Q: The target is protein jag from Helicobacter bizzozeronii, possibly a single domain of it: PPPKATPLDDKNDKIAEIKEQLCTLLGYLPYQIDQIKVELCDSNTLYIELNGPDSALVIGEKGYRFNALSYLLFNWLHQKYGYNVRLEVAHFLKDQEEMMESYLQGIIMQIHEVGKAQTKPLDGMLIHIALKRLRETFPNKHITCQSNSNNERFVMINDFK

The starting design is a 63-residue minibinder: MEELKALAEIYKDLEKIFESKDKPSKKVAKRILEYLDRFDFSKAPEYIKEFKKDVKKELREAQ

In silico complex, binder last:
């Protein structure tokens, strides 16, 4: 059969270069991160996994440091290599997704039973996880993000009209 | 190397904005705003666009 259009060696060379540069970047930061994984998980998305004793510090309060790192990695790697980035620190992203799935099962049951629901206040990453899951589950419901008087965001599920 | 060191400094600047209630210096705020405006990511994922808005909001409220 004919060879594929993109040689595997070129992608592996880019992955190795990115890992080396990521190690250099992290070396300028005061966090002990001792395991760095970089993988191409589809044709254009890099999966980057960081582990180490200071993983909780890299995540930060409410995930703010995680979000900042994700933003900077996306800008750097998209600009230089054209890749999208999925960042994972320890198991933070997976834990957030699992926690929300467990929580949302109760919300989904309420919507089935009563036709409407309101979530507790959710911070940035969690609100996006909730919106995606609920809109997938209830495409015919009116699902919006709203704020309370403390500028805390939550999700409302109602019938249209 | 010099590019990566500059990126680490921006990360440290961003860290201070979200974790400190103190107003960032004018020099730090200018450096962050210049970095945020350096890239046009109209196709970027929504969380990237939202983070940029969050940073600009924090800088405005600290003024």
């Amino acid at each position: 059969p004919p060879p594929k259009a993109t040689p595997l060696d070129d992608k592996n060379d880019k992955i190795a270069e990115i890992k080396e540069q990521l190690c250099t970047l992290l070396g300028y930061l005061p966090y002990q991160i001792d395991q760095i994984k970089v993988e191409l998980c589809d044709s254009n998305t890099l999966y980057i996994e960081l582990n180490g004793p200071d993983s909780a510090l890299v995540i930060g309060e409410k995930g703010y440091r995680f979000n900042a790192l994700s933003y900077l990695l996306f800008n750097w790697l998209h600009q230089k290599y054209g890749y999208n980035v999925r960042l994972e620190v320890a198991h933070f992203l997976k834990d957030q997704e699992e926690m929300m799935e467990s929580y949302l099962q109760g919300i989904i049951m309420q919507i089935h039973e009563v036709g409407k629901a309101q979530t507790k206040p959710l911070d940035g990453m969690l609100i996006h996880i909730a919106l995606k899951r609920l809109r997938e589950t209830f495409p015919n419901k009116h699902i919006t993000c709203q704020s309370n008087s403390n500028n805390e965001r939550f999700v409302m599920i109602n019938d249209f009209k | 190397m010099e590019e990566l060191k500059a990126l680490a400094e921006i990360y440290k600047d961003l860290e201070k904005i979200f974790e400190s209630k103190d107003k960032p210096s004018k020099k730090v705020a200018k450096r962050i705003l210049e970095y945020l405006d350096r890239f046009d990511f109209s196709k970027a994922p929504e969380y990237i666009k939202e983070f940029k808005k969050d940073v600009k909001k924090e800088l405005r409220e600290a003024q």

What does the site look like?

A: It is mostly helical. The binder's first helix lies along target residues including Tyr28, Arg65, Ala68, Leu72 and Trp76. Its second and third helices and the loop between them gather around target Tyr71, Phe74 and Asn75. All structures and outcomes here are computed, and none is confirmed by experiment. Each mutant is made from the best design so far, called the template.

Q: Were the binder to carry p.Leu14Tyr, how would it fare relative to the template?

A: Likely far worse. Binder Leu14, in the first helix, rests against target Ala68 and Leu72. With tyrosine, no reliable complex is predicted, which suggests that this spot cannot take a larger ring with a polar tip.

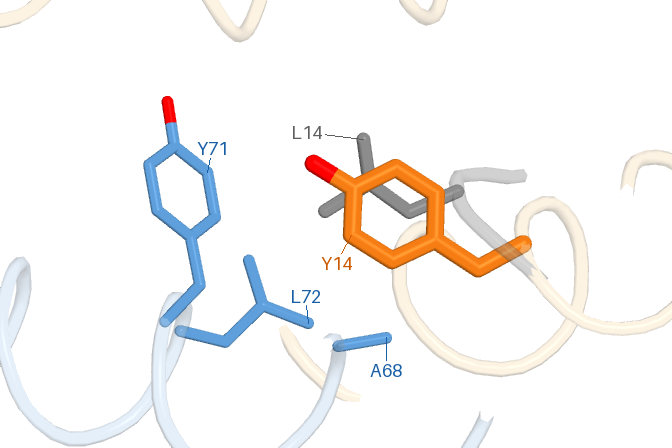
The p.Leu14Tyr change, with the old side chain in gray, the new one in orange and target Ala68, Tyr71 and Leu72 in blue. Only one of the repeated predictions is pictured each time, with dashes for its possible hydrogen bonds; the discussion ignores those that don't recur across predictions.

Q: Which better describes p.Ala8Ser/p.Phe51Leu: a stronger binder than the template, or a weaker one?

A: A weaker one, by prediction. Binder position 8, in the first helix, touches target Tyr28 either way. In the third helix, binder Phe51 lies against target Asn67, Ala68 and Tyr71, whereas leucine only grazes Tyr71. That loss is a plausible cause, though nearby contacts also shift and neither change is tested alone.

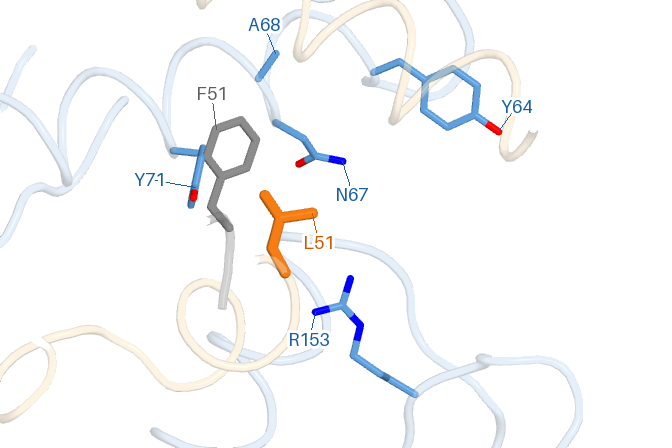
The p.Phe51Leu change beside target Asn67, Ala68 and Tyr71.

Q: True or false: compared with the template, p.Phe39Trp alters binding very little.

A: True, as modelled. Binder Phe39, in the loop, meets target Asn75 and Gln79, and so does tryptophan, while binder Tyr47 loses a hydrogen bond to the target. The larger ring seems to fit without adding anything, so the template stays.

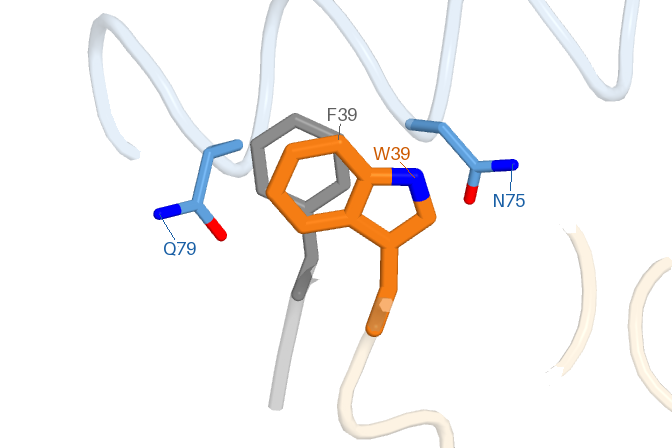
The p.Phe39Trp change beside target Asn75 and Gln79.

Q: Would swapping the template for p.Tyr47Phe/p.Ile48Val improve the design?

A: Yes, a predicted improvement. In the third helix, binder position 47 gives up its hydrogen bond to the backbone of target Val85 and settles against target Ser70. Binder Val48 keeps the isoleucine's contacts with target Tyr71 and Phe74. The hydrogen bond appears dispensable, but the gain could come from either change. Both enter the template.

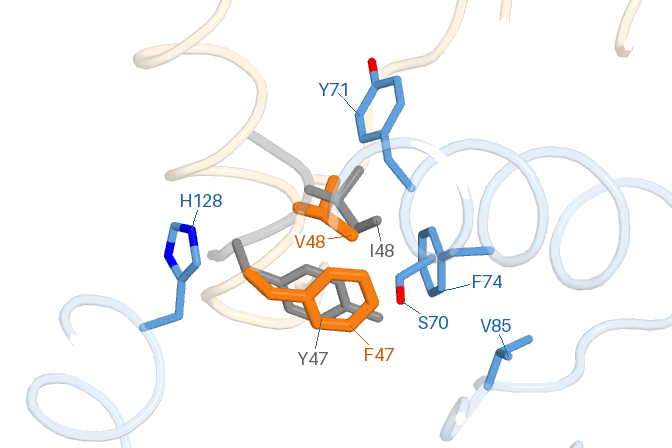
The p.Tyr47Phe/p.Ile48Val changes among target Ser70, Tyr71, Phe74 and Val85.

Q: Does p.Phe41Tyr/p.Glu50Asp/p.Phe51Ile favour or disfavour binding?

A: It is predicted to disfavour binding heavily. Binder Phe41, in the loop, contacts target Phe74 and Asn75. In the third helix, binder Glu50 forms a salt bridge with target Arg153, and binder Phe51 covers target Asn67, Ala68 and Tyr71. The mutant cannot be placed with confidence. The added hydroxyl, shorter acid and missing ring could each contribute.

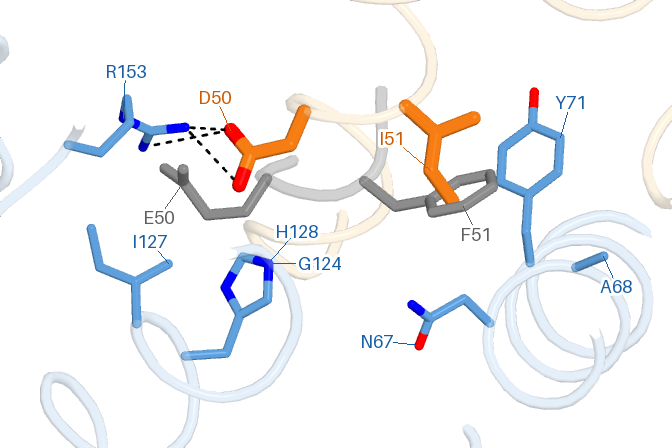
The p.Glu50Asp/p.Phe51Ile changes near target Asn67, Ala68, Tyr71 and Arg153.

Q: How would a binder carrying p.Tyr11Glu fare against the template?

A: Likely far worse. Binder Tyr11 reaches from the first helix into a largely nonpolar patch of target Leu29, Tyr31, Ala68, Leu69 and Leu72. Glutamate leaves the binding arrangement uncertain, probably because it removes the ring and brings a charge where little can compensate for it.

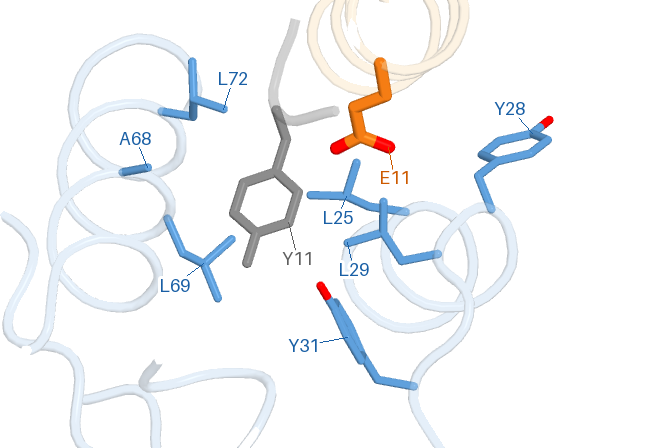
The p.Tyr11Glu mutant laid onto the earlier design's pose, with target Leu29, Tyr31, Ala68, Leu69 and Leu72.

Q: Is p.Lys12Glu/p.Tyr35Arg a stronger binder than the template, or a weaker one?

A: A much weaker one is expected. Binder Lys12, in the first helix, hydrogen-bonds to the backbone of target Tyr28 and touches target Leu29. Binder Tyr35, in the second helix, leans on target Tyr71 and Leu72 and hydrogen-bonds to target Asn75. No dependable complex emerges, perhaps from the charge reversal, the arginine beside a nonpolar surface, or both.

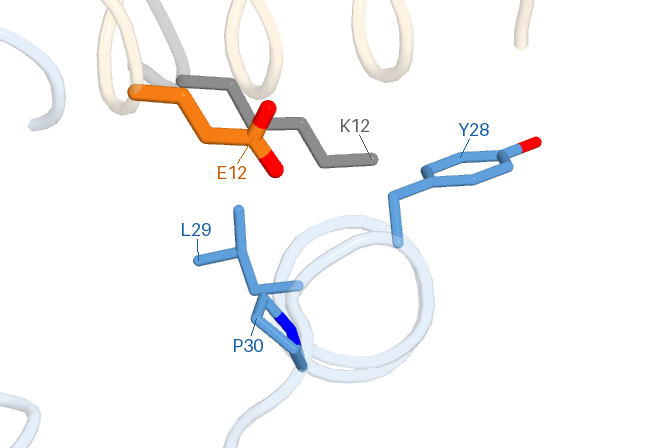
The p.Lys12Glu change beside target Tyr28, Leu29 and Pro30.

Q: True or false: p.Ile10Val makes very little difference to binding.

A: False; predicted binding deteriorates. Binder position 10, in the first helix, touches target Leu72 before and after, so the contacts alone do not explain the loss. Valine is one carbon smaller and may fill the space less snugly.

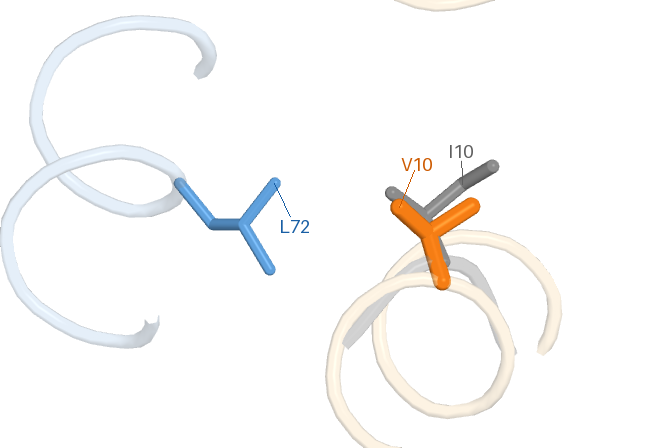
The p.Ile10Val change beside target Leu72.

Q: Would moving to p.Met1Tyr improve the design?

A: No, it is a large predicted setback. Binder Met1, at the start of the chain, only brushes target Tyr28, yet tyrosine leaves the binder without a trustworthy placement. So slight a contact offers no clear explanation.

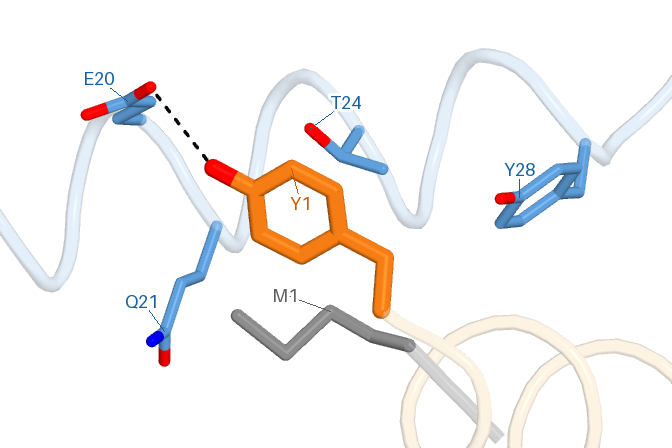
The p.Met1Tyr change near target Glu20, Gln21, Thr24 and Tyr28.

Q: Comment on whether p.Lys12Ala favours or disfavours binding.

A: It does neither in the prediction, and the template keeps its lysine. Alanine loses the contacts with target Tyr28 and Leu29, while binder Glu19 gains a hydrogen bond to the backbone of target Glu61. The lysine looks nonessential, although that does not show that glutamate would be harmless there.

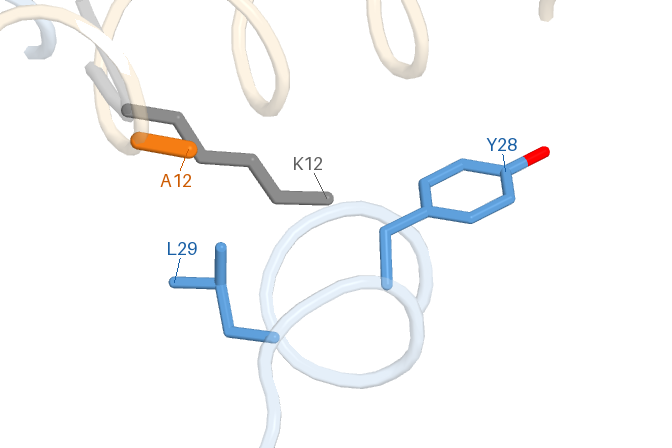
The p.Lys12Ala change beside target Tyr28 and Leu29.

Q: Were the binder to carry p.Leu7Gln/p.Leu14Ile/p.Phe41Trp, how would it fare?

A: Likely far worse than the template, with no convincing bound structure. In the first helix, binder Leu7 nestles among target Leu25, Leu72 and Trp76, and binder Leu14 meets target Ala68 and Leu72. Binder Phe41 sits against target Phe74 and Asn75. Added polarity, altered branching and extra bulk could each disturb this packing, and this mutant cannot separate them.

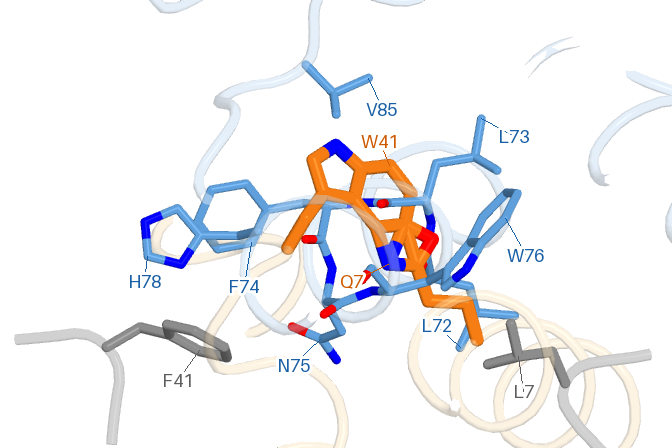
The p.Leu7Gln/p.Phe41Trp changes laid onto the earlier design's pose, with target Leu72, Phe74, Asn75 and Trp76.

Q: Which better describes p.Pro45Ile/p.Glu46Tyr/p.Phe51Trp: stronger or weaker than the template?

A: Much weaker, as computed, and its position on the target is unresolved. Binder Pro45, in the loop, touches target Phe74, and binder Glu46, in the third helix, skims target His128, Leu131 and Arg135. Losing proline may loosen the loop, and tryptophan may be too large for the seat of binder Phe51 by target Ala68 and Tyr71. No single change can be blamed.

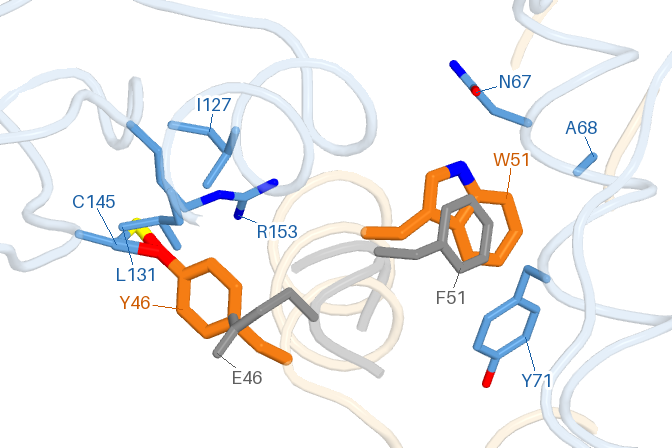
The p.Glu46Tyr/p.Phe51Trp changes near target Asn67, Ala68, Tyr71 and Leu131.

Q: True or false: p.Ala8Gly/p.Glu19Met/p.Ala44Leu alters binding very little.

A: False; predicted binding deteriorates sharply, and no reliable complex forms. Binder Ala8 lies against target Tyr28, binder Glu19 in the same helix forms a salt bridge with target Arg65, and binder Ala44 in the loop touches target Phe74. Glycine can destabilize a helix, methionine cannot pair charges, and leucine may crowd the loop. Any of these might matter.

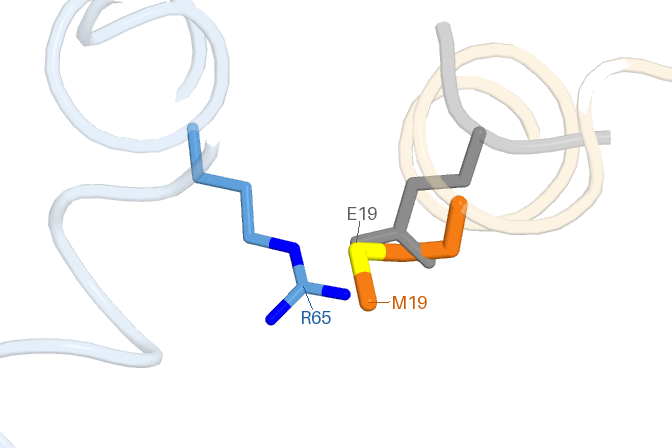
The p.Glu19Met change laid onto the earlier design's pose, with target Arg65.

Q: Would swapping the template for p.Glu2Asp/p.Phe39Tyr/p.Lys53Glu improve the design?

A: Yes, an improvement is predicted. Binder Tyr39 keeps the ring's contacts with target Asn75 and Gln79 and adds a hydrogen bond to Gln79. Binder positions 2 and 53, in the first and third helices, make no lasting target contact before or after, though binder Lys52 now reaches target Tyr71. A hydroxyl plausibly suits these polar neighbours, but its effect is not isolated. All three changes join the template.

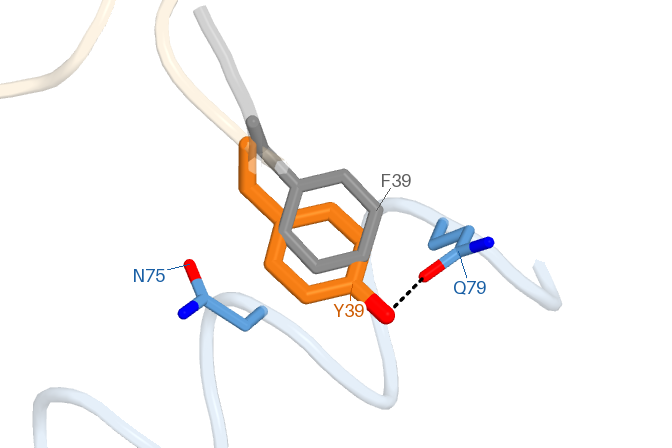
The p.Phe39Tyr change beside target Asn75 and Gln79.

Q: Does p.Leu4Phe favour or disfavour binding?

A: It strongly disfavours modelled binding. Binder Leu4, early in the first helix, fits among target Gln21, Thr24 and Trp76. Phenylalanine is also nonpolar, yet gives no credible placement, suggesting that the rigid ring is the wrong size or shape for this space.

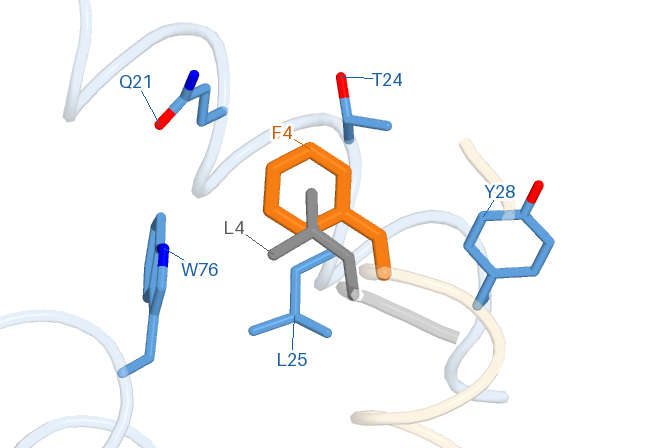
The p.Leu4Phe change among target Gln21, Thr24 and Trp76.

Q: How would p.Phe41Trp alone fare relative to the template?

A: Likely far worse. In this template, binder Phe41 rests against target Phe74 and His78. With tryptophan the complex becomes uncertain, probably for lack of room. This change may therefore have been enough to sink the earlier mutant containing it, though that does not clear its companions.

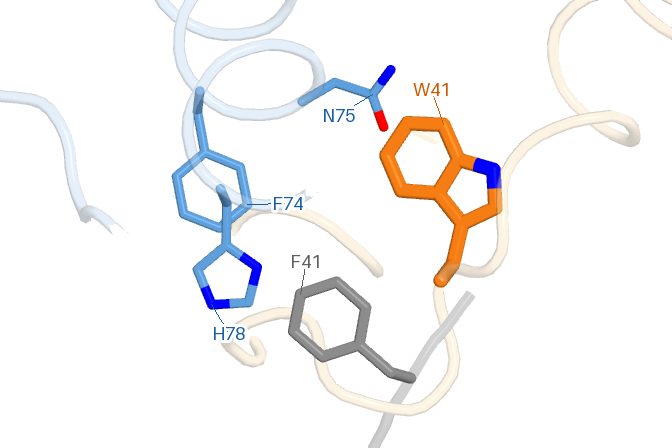
The p.Phe41Trp change beside target Phe74, Asn75 and His78.

Q: Is p.Glu50Ile a stronger binder than the template, or a weaker one?

A: A stronger one, by prediction, and it becomes the template. Binder Glu50 touches target His128 and Leu131 and forms a salt bridge with target Arg153. Isoleucine instead lies against target Ile127 and Arg153. Elsewhere, binder Phe41 gains contact with target Gln79, and binder Lys52 leaves target Tyr71. Nonpolar packing seems to be worth more here than the charge pair.

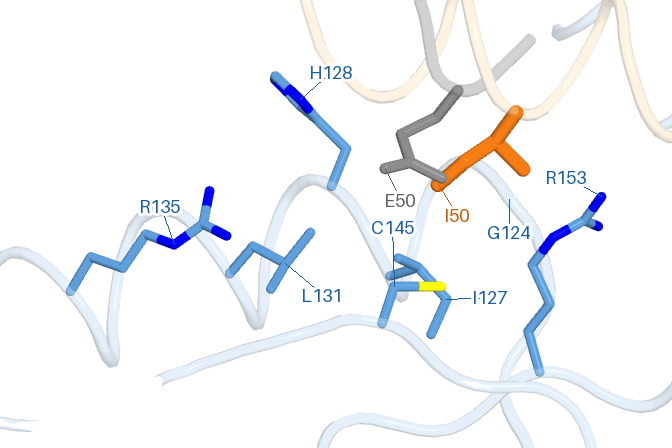
The p.Glu50Ile change among target Ile127, His128, Leu131 and Arg153.

Q: Which design comes out best overall?

A: The one carrying p.Glu2Asp/p.Phe39Tyr/p.Tyr47Phe/p.Ile48Val/p.Glu50Ile/p.Lys53Glu: MDELKALAEIYKDLEKIFESKDKPSKKVAKRILEYLDRYDFSKAPEFVKIFKEDVKKELREAQ

It is predicted to bind far better than the start, with a confidently modelled interface. In that structure, binder Phe47 contacts target Ser70, Met125 and His128, and binder Asp54 forms a salt bridge with target Arg153. Binder Tyr39 no longer shows its hydrogen bond to target Gln79, so that bond deserves caution.

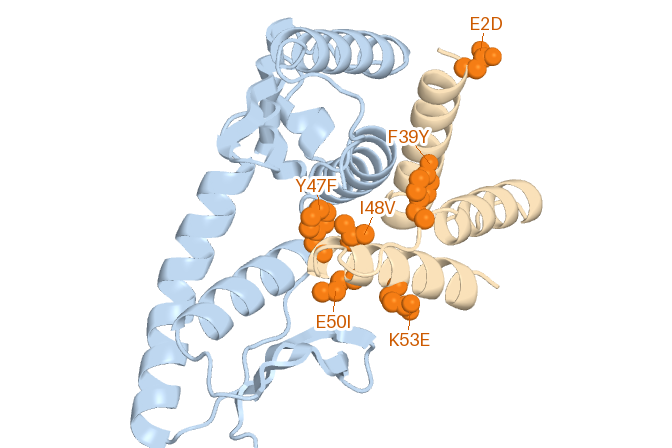
The whole final complex, with the target pale blue, the binder pale orange and the side chains that differ from the start as orange spheres.

Q: What does this target want from a binder?

A: The predictions favour a closely fitted, mostly nonpolar first helix: binder Leu4 by target Trp76, and binder Ile10, Tyr11 and Leu14 around target Leu72. They also favour binder Phe41 against target Phe74. Binder Leu7, Tyr35 and Phe51 look worth keeping, as do the acids facing target Arg65, though that evidence comes only from contacts and combined changes.

Toward target Ile127 and Arg153, they prefer isoleucine to glutamate at binder position 50. Binder position 39 accepts different aromatic rings, Phe47 with Val48 is favoured as a pair, and Lys12 can give way to alanine.

They argue against larger rings at binder positions 1, 4, 14 and 41, an acid at 11, and trimming position 10 to valine.